# Editing a nanobody against the PAH domain of yeast Sin3

The target was a PAH (paired amphipathic helix) domain of Sin3, a transcriptional regulatory protein of *Saccharomyces cerevisiae*. Its site comprised a hydrophobic surface formed by several helices, bordered by polar side chains and acidic terminal loops.

Target sequence: VDVEFSQAISYVNKIKTRFADQPDIYKHFLEILQTYQREQKPINEVYAQVTHLFQNAPDLLEDFKKFLPDS

Starting nanobody, numbered sequentially rather than by an antibody scheme: QVQLQESGGGLVQPGGSLRLSCAASGFTFSSYGMSWVRQAPGEGREWVSYISKRGGSPYYADSVKGRFTIARDNVKNTLYLLMDSLKSDDTAVYYCARSLLGPLAPLLGNTFDVWGQGTQVTVSS

A model of the two together, with the target as the first chain:
Amino acid sequence: VDVEFSQAISYVNKIKTRFADQPDIYKHFLEILQTYQREQKPINEVYAQVTHLFQNAPDLLEDFKKFLPDS
Amino acid sequence: QVQLQESGGGLVQPGGSLRLSCAASGFTFSSYGMSWVRQAPGEGREWVSYISKRGGSPYYADSVKGRFTIARDNVKNTLYLLMDSLKSDDTAVYYCARSLLGPLAPLLGNTFDVWGQGTQVTVSS
């Protein structure tokens, strides 16, 4: 199933809203993804870091999985 | 072995057209969303367009909307960018980029995991 661009916009907004009182969490999410690209980190490491970041927000982690490639 | 190789760049007059191609190899092309990203001299990388893995959800930056068309051929493992009504502002190196995270990459700082070497497009009066 294709993941629509609008779903990605909604997801990013959901993260921002959930952590509006904790803006460092959204900043950390961005940093994980930017480091992944810059340092060419394996996706497993990205997923582990995102899992840790969202350990108290399992719905955000479940939504993140929708953007990972088919295996 | 994962590779993206762009072609089709060149010198074109304002108002002209150009078609870029990006040949993909070493991975299952049809499993990934793809983008074009450009970099003008002295500038950062600017996302241009995204297309979903099945080709059903093309999206464009406002700066190119209505002038550029992204397409893909999953049989030939090729991504295309048809550029019409070219302006001097479109002068840049154009990169083909693979997205592991689907449409998140353009939203989150061009976090694409595979990039091509780029093809130069020059729009010159």
């Amino acid at each position: 199933v294709d993941v629509e661009f609008s779903q990605a916009i909604s997801y990013v907004n959901k993260i921002k809203t959930r952590f509006a009182d904790q803006p460092d969490i959204y900043k950390h999410f961005l940093e994980i993804l930017q480091t992944y690209q810059r340092e060419q980190k394996p996706i497993n490491e990205v997923y582990a870091q995102v899992t840790h970041l969202f350990q108290n927000a399992p719905d955000l982690l479940e939504d993140f999985k929708k953007f990972l490639p088919d295996s | 072995q994962v590779q993206l190789q762009e072609s089709g760049g060149g010198l074109v007059q304002p108002g002209g057209s150009l078609r870029l191609s990006c040949a993909a190899s070493g991975f299952t092309f049809s499993s990934y969303g793809m983008s074009w990203v450009r970099q003008a001299p002295g500038e950062g990388r600017e996302w241009v367009s995204y297309i979903s893995k099945r080709g059903g959800s093309p999206y464009y930056a406002d700066s190119v909307k209505g002038r550029f068309t992204i397409a893909r051929d999953n049989v030939k493992n090729t991504l295309y960018l048809l550029m019409d009504s070219l302006k001097s502002d479109d002068t840049a190196v154009y990169y083909c980029a693979r997205s592991l995270l689907g449409p998140l990459a353009p939203l989150l700082g061009n976090t694409f995991d595979v990039w091509g070497q780029g093809t130069q497009v020059t729009v010159s009066s």

Initially, the binder's CDR3 laid leucines and prolines against the helices, while its CDR2 reached target D2, F5 and D70. All structures and outcomes here were computed, not measured, and real binding may differ.

## Trial 1: S31H+S52M+L101Y

In predicted binding, S31H+S52M+L101Y made the binder far inferior to the starting design, which remained the incumbent. Binder S31 had grazed target P69, S52 had hydrogen-bonded to target D2, and L101 had rested against target L33 and F64. The variant could not be placed reliably. Tyrosine may have been too large and polar there, but its effect was not isolated.

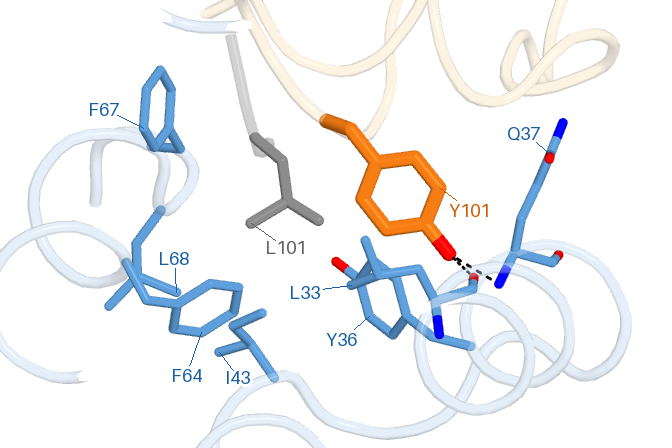
L101Y near target L33, F64 and F67, with the old side chain gray, the new orange and target residues blue. Throughout, dashed lines are the polar contacts of just the one model drawn; the text counts only contacts that most of the models share.

## Trial 2: Y59R+L100F+T111L

Y59R+L100F+T111L gave a far tighter predicted binder, which became the incumbent. Binder R59 kept tyrosine's contact with target F5, F100 retained target I43 but left Y36 and P69, and L111 retained target L33 and Q34 but left Q37. The backbones of binder G102 and N110 gained hydrogen bonds to target F67 and Q37, respectively. Larger hydrophobic side chains perhaps seated CDR3 better, although no single edit could be credited.

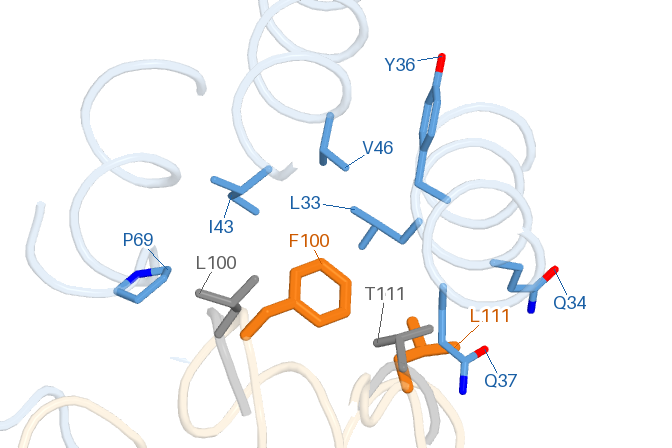
L100F and T111L with target L33, Q34, Y36 and I43.

## Trial 3: R59Y+L107P

According to the prediction, the R59Y+L107P variant bound far worse than the incumbent. Binder Y59 added a hydrogen bond to target F5's backbone, and P107 touched target F5 besides leucine's partners A8, I9 and V12. These gains did not explain the result. Proline may have strained CDR3, since binder G102 lost its bond to target F67.

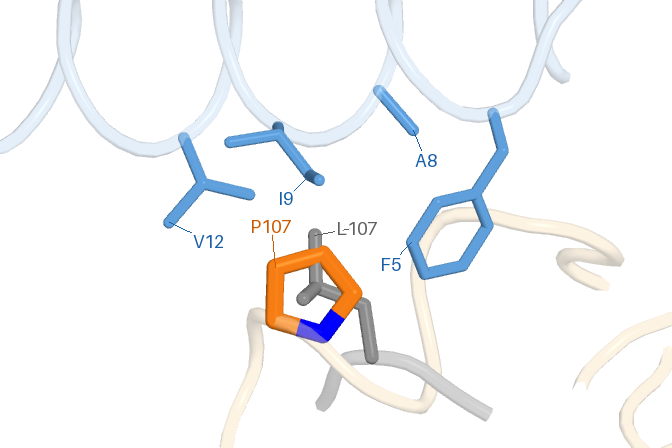
L107P with target F5, A8, I9 and V12.

## Trial 4: L108N

In modelled binding, L108N was a large step backward from the incumbent. Binder L108 had lain against target L30, whereas the variant had no dependable placement. A polar amide probably could not replace leucine on this nonpolar surface, where it would shed water without finding hydrogen-bond partners.

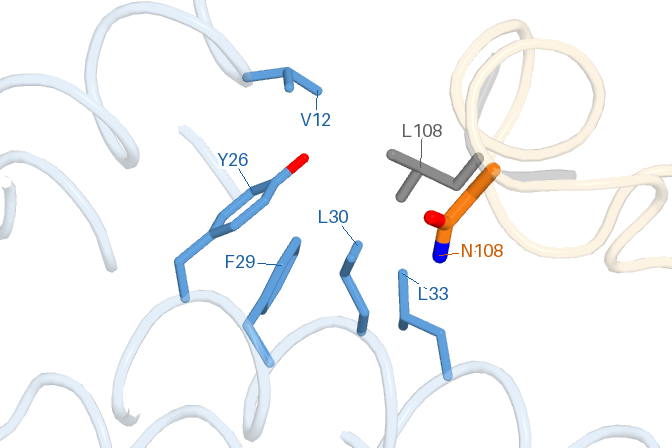
L108N with target V12, F29, L30 and L33.

## Trial 5: S31Q+K53Y

S31Q+K53Y left the binder inferior to the incumbent in expected binding. Binder Q31 hydrogen-bonded to target S71, where serine had only brushed target P69 and D70. Binder Y53 reached target V1 and D2 but replaced the salt bridge to target D70 with a hydrogen bond. Losing a positive charge between acidic loops may have outweighed the additions.

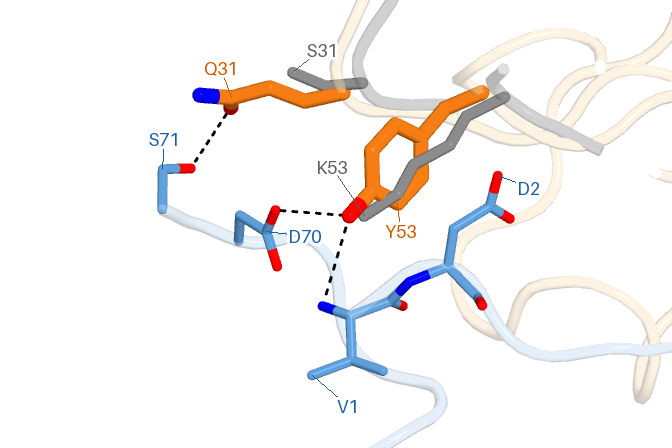
K53Y and S31Q with target V1, D2, D70 and S71.

## Trial 6: D113N

D113N produced a looser predicted binder than the incumbent. Binder D113 had lacked a steady partner, while N113 touched and hydrogen-bonded to target Y36. However, backbone bonds from binder R54 to target D2 and from binder G102 to target F67 disappeared, suggesting that the local gain cost fit elsewhere.

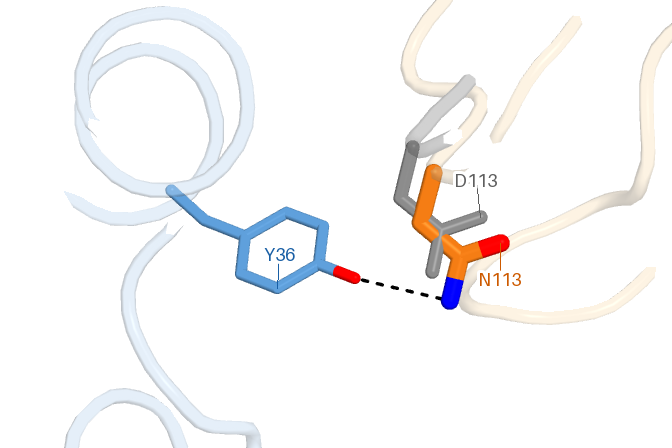
D113N beside target Y36.

## Trial 7: K53Y+L108F+L111V

The K53Y+L108F+L111V variant was predicted to bind far worse than the incumbent, and no trustworthy arrangement emerged. The edits removed the lysine paired with target D70 and replaced the leucines covering target L30, L33 and Q34. Both CDR3 replacements were hydrophobic, so shape may have mattered, though K53Y confounded that reading.

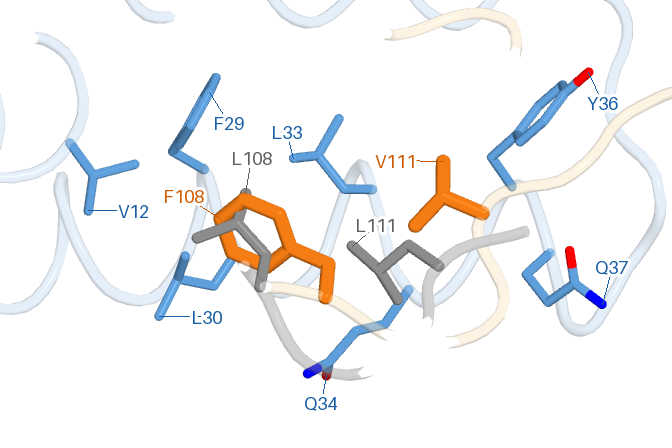
L108F and L111V with target L30, L33 and Q34.

## Trial 8: K53Y+F100L

In computed binding, K53Y+F100L was a major setback relative to the incumbent. Binder Y53 again traded the salt bridge with target D70 for a hydrogen bond, while L100 kept target I43 and regained Y36 and P69. The steeper decline than in trial 5 suggested that phenylalanine suited binder position 100 better, despite leucine's wider contacts.

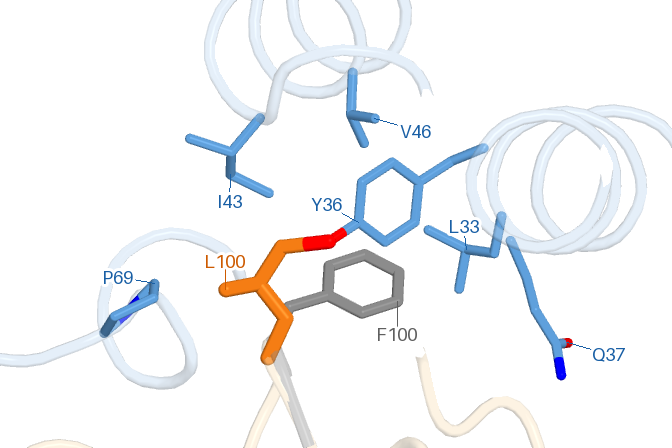
F100L with target Y36, I43 and P69.

## Trial 9: G102M

G102M made the binder far inferior to the incumbent in predicted binding. Binder G102 had formed a backbone-to-backbone hydrogen bond with target F67, and the variant could not be positioned with confidence. This close approach probably required glycine's small size or backbone freedom.

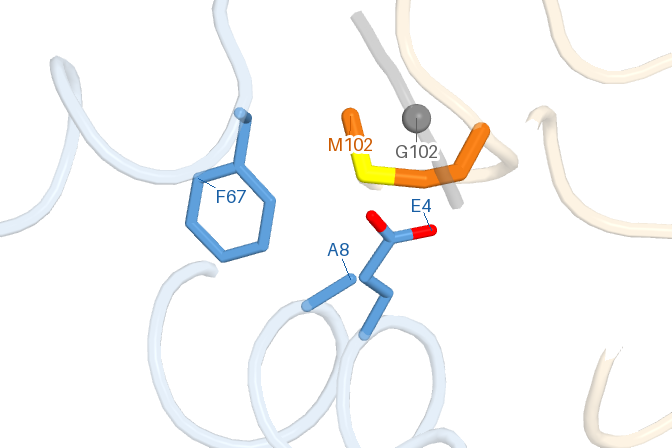
G102M with target E4, A8 and F67.

## Trial 10: K53H+R59D+F112N

K53H+R59D+F112N yielded a far looser modelled binder than the incumbent. Binder H53 bonded to target D2 in place of lysine's bridge to D70. Binder D59 still touched target F5, and N112 kept the backbone bond to target Q37, but binder R54, G102 and N110 lost backbone bonds. The shift toward negative charge plausibly suited the acidic loops poorly.

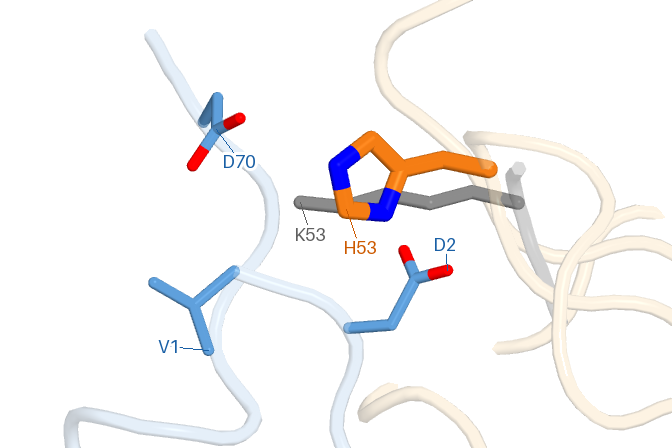
K53H with target V1, D2 and D70.

## Trial 11: S52G+L107I

According to the prediction, the S52G+L107I variant bound slightly better, and it replaced the incumbent from trial 2. Binder G52 gave up serine's hydrogen bond to target D2, but the backbone of binder K53 gained one. Binder I107 kept target A8 and I9 and exchanged V12 for F5. Either a closer-fitting CDR2 or isoleucine's branching could have supplied the small gain.

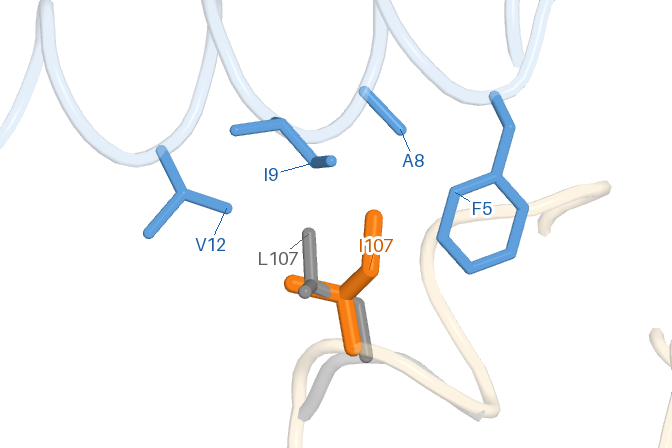
L107I with target F5, A8, I9 and V12.

## Trial 12: R59Y+I107L+N110G

In expected binding, R59Y+I107L+N110G was a step backward from the incumbent. Binder Y59 stayed on target F5, L107 regained target V12, and G110 preserved the backbone bond to target Q37. These contacts explained little, but binder Y50 left target F5, and binder G102 lost its bond to target F67, possibly reflecting poorer seating.

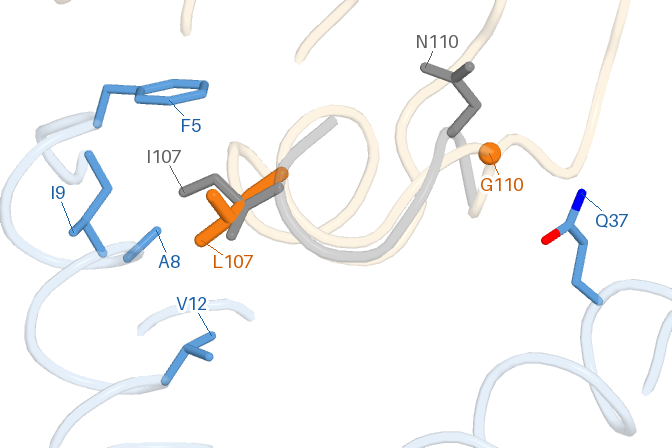
I107L and N110G with target F5, V12 and Q37.

## Trial 13: P58I

P58I made the binder slightly superior to the incumbent in predicted binding and was carried forward. Neither residue touched the target steadily. Neighbouring binder S57 exchanged a hydrogen bond to target E4 for one to the V3 backbone, while binder F100 left target I43. Removing proline's constraint presumably helped indirectly, by letting CDR2 adjust.

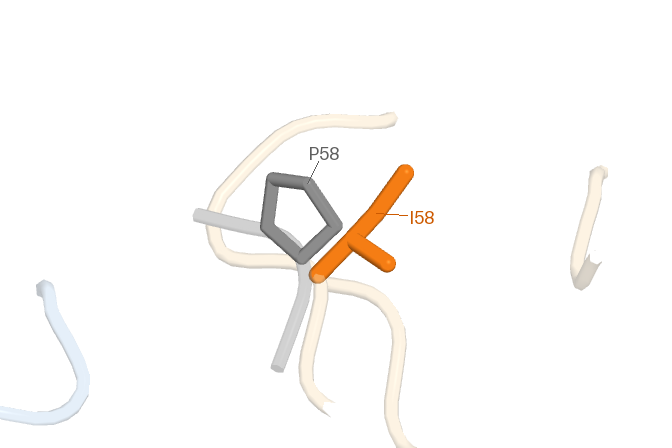
P58I, with no target residue near enough to draw.

## Trial 14: S57V+N110H+F112T

S57V+N110H+F112T gave a far looser computed binder than the incumbent. Binder V57 touched target D2 but lacked the hydroxyl that had bonded to the backbone of target V3 and F5. Binder H110 and T112 kept their backbone bonds to target Q37, and threonine added a side-chain bond. The missing serine hydroxyl was therefore a plausible, though unisolated, cause.

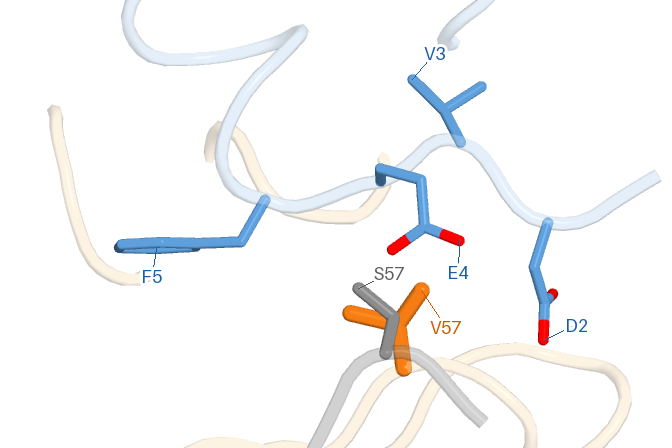
S57V with target D2, V3, E4 and F5.

## Trial 15: I58R+P103M+P106L

The I58R+P103M+P106L variant was predicted to bind worse than the incumbent. Binder position 58 still had no steady partner. Binder M103 kept target F5 and A8 but exchanged V3 and F67 for E4, and L106 lost proline's contact with target F5. The prolines may have provided both compact packing and a defined loop shape.

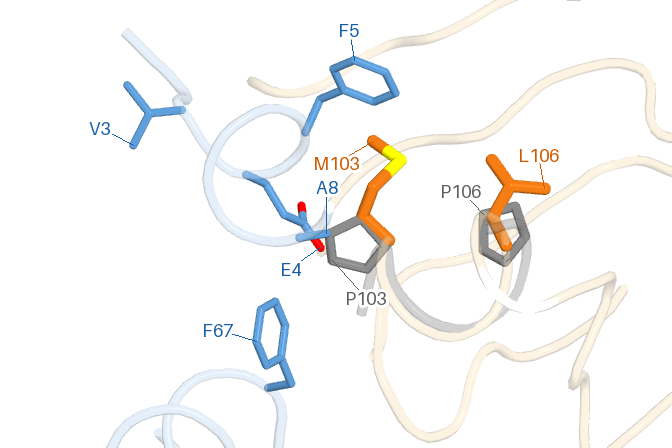
P103M and P106L with target V3, E4, F5, A8 and F67.

## The final design and the target's preferences

The best design was that of trial 13, carrying S52G+P58I+Y59R+L100F+L107I+T111L. It was predicted to bind far better than the start, with moderate confidence in its modelled interface.

Final sequence: QVQLQESGGGLVQPGGSLRLSCAASGFTFSSYGMSWVRQAPGEGREWVSYIGKRGGSIRYADSVKGRFTIARDNVKNTLYLLMDSLKSDDTAVYYCARSFLGPLAPILGNLFDVWGQGTQVTVSS

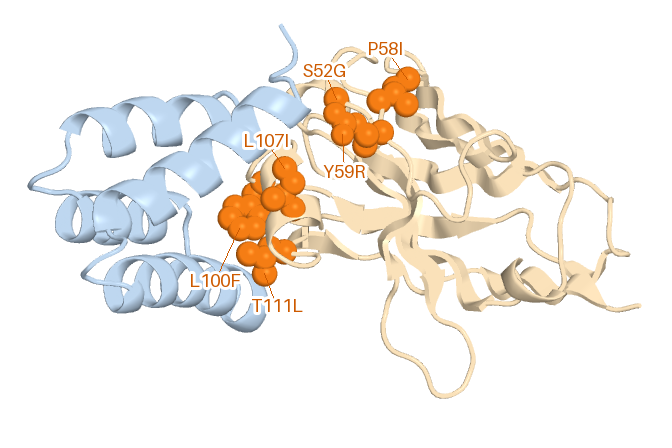
The final complex, with the target pale blue, the binder pale orange and side chains differing from the start as orange spheres.

The predictions favored a hydrophobic CDR3 across the helices: binder F100 on target Y36, L101 on target L33 and F64, I107 on target F5, A8 and I9, L108 on target V12 and L30, and L111 on target L33 and Q34. Binder P103, P106 and the unedited L104 completed this surface. Single edits gave the clearest support to binder G102 and L108, and also preferred aspartate to asparagine at 113.

In CDR2, the favored designs paired binder K53 with target D70, directed the S57 hydroxyl at the target backbone and set R59 against target F5, although this evidence came from combined edits. Isoleucine was slightly preferred to proline at binder position 58. The predictions argued against bulk at binder 102 and a polar amide at 108 and, less directly, against tyrosine at 101, proline at 107 and removing positive charge from CDR2.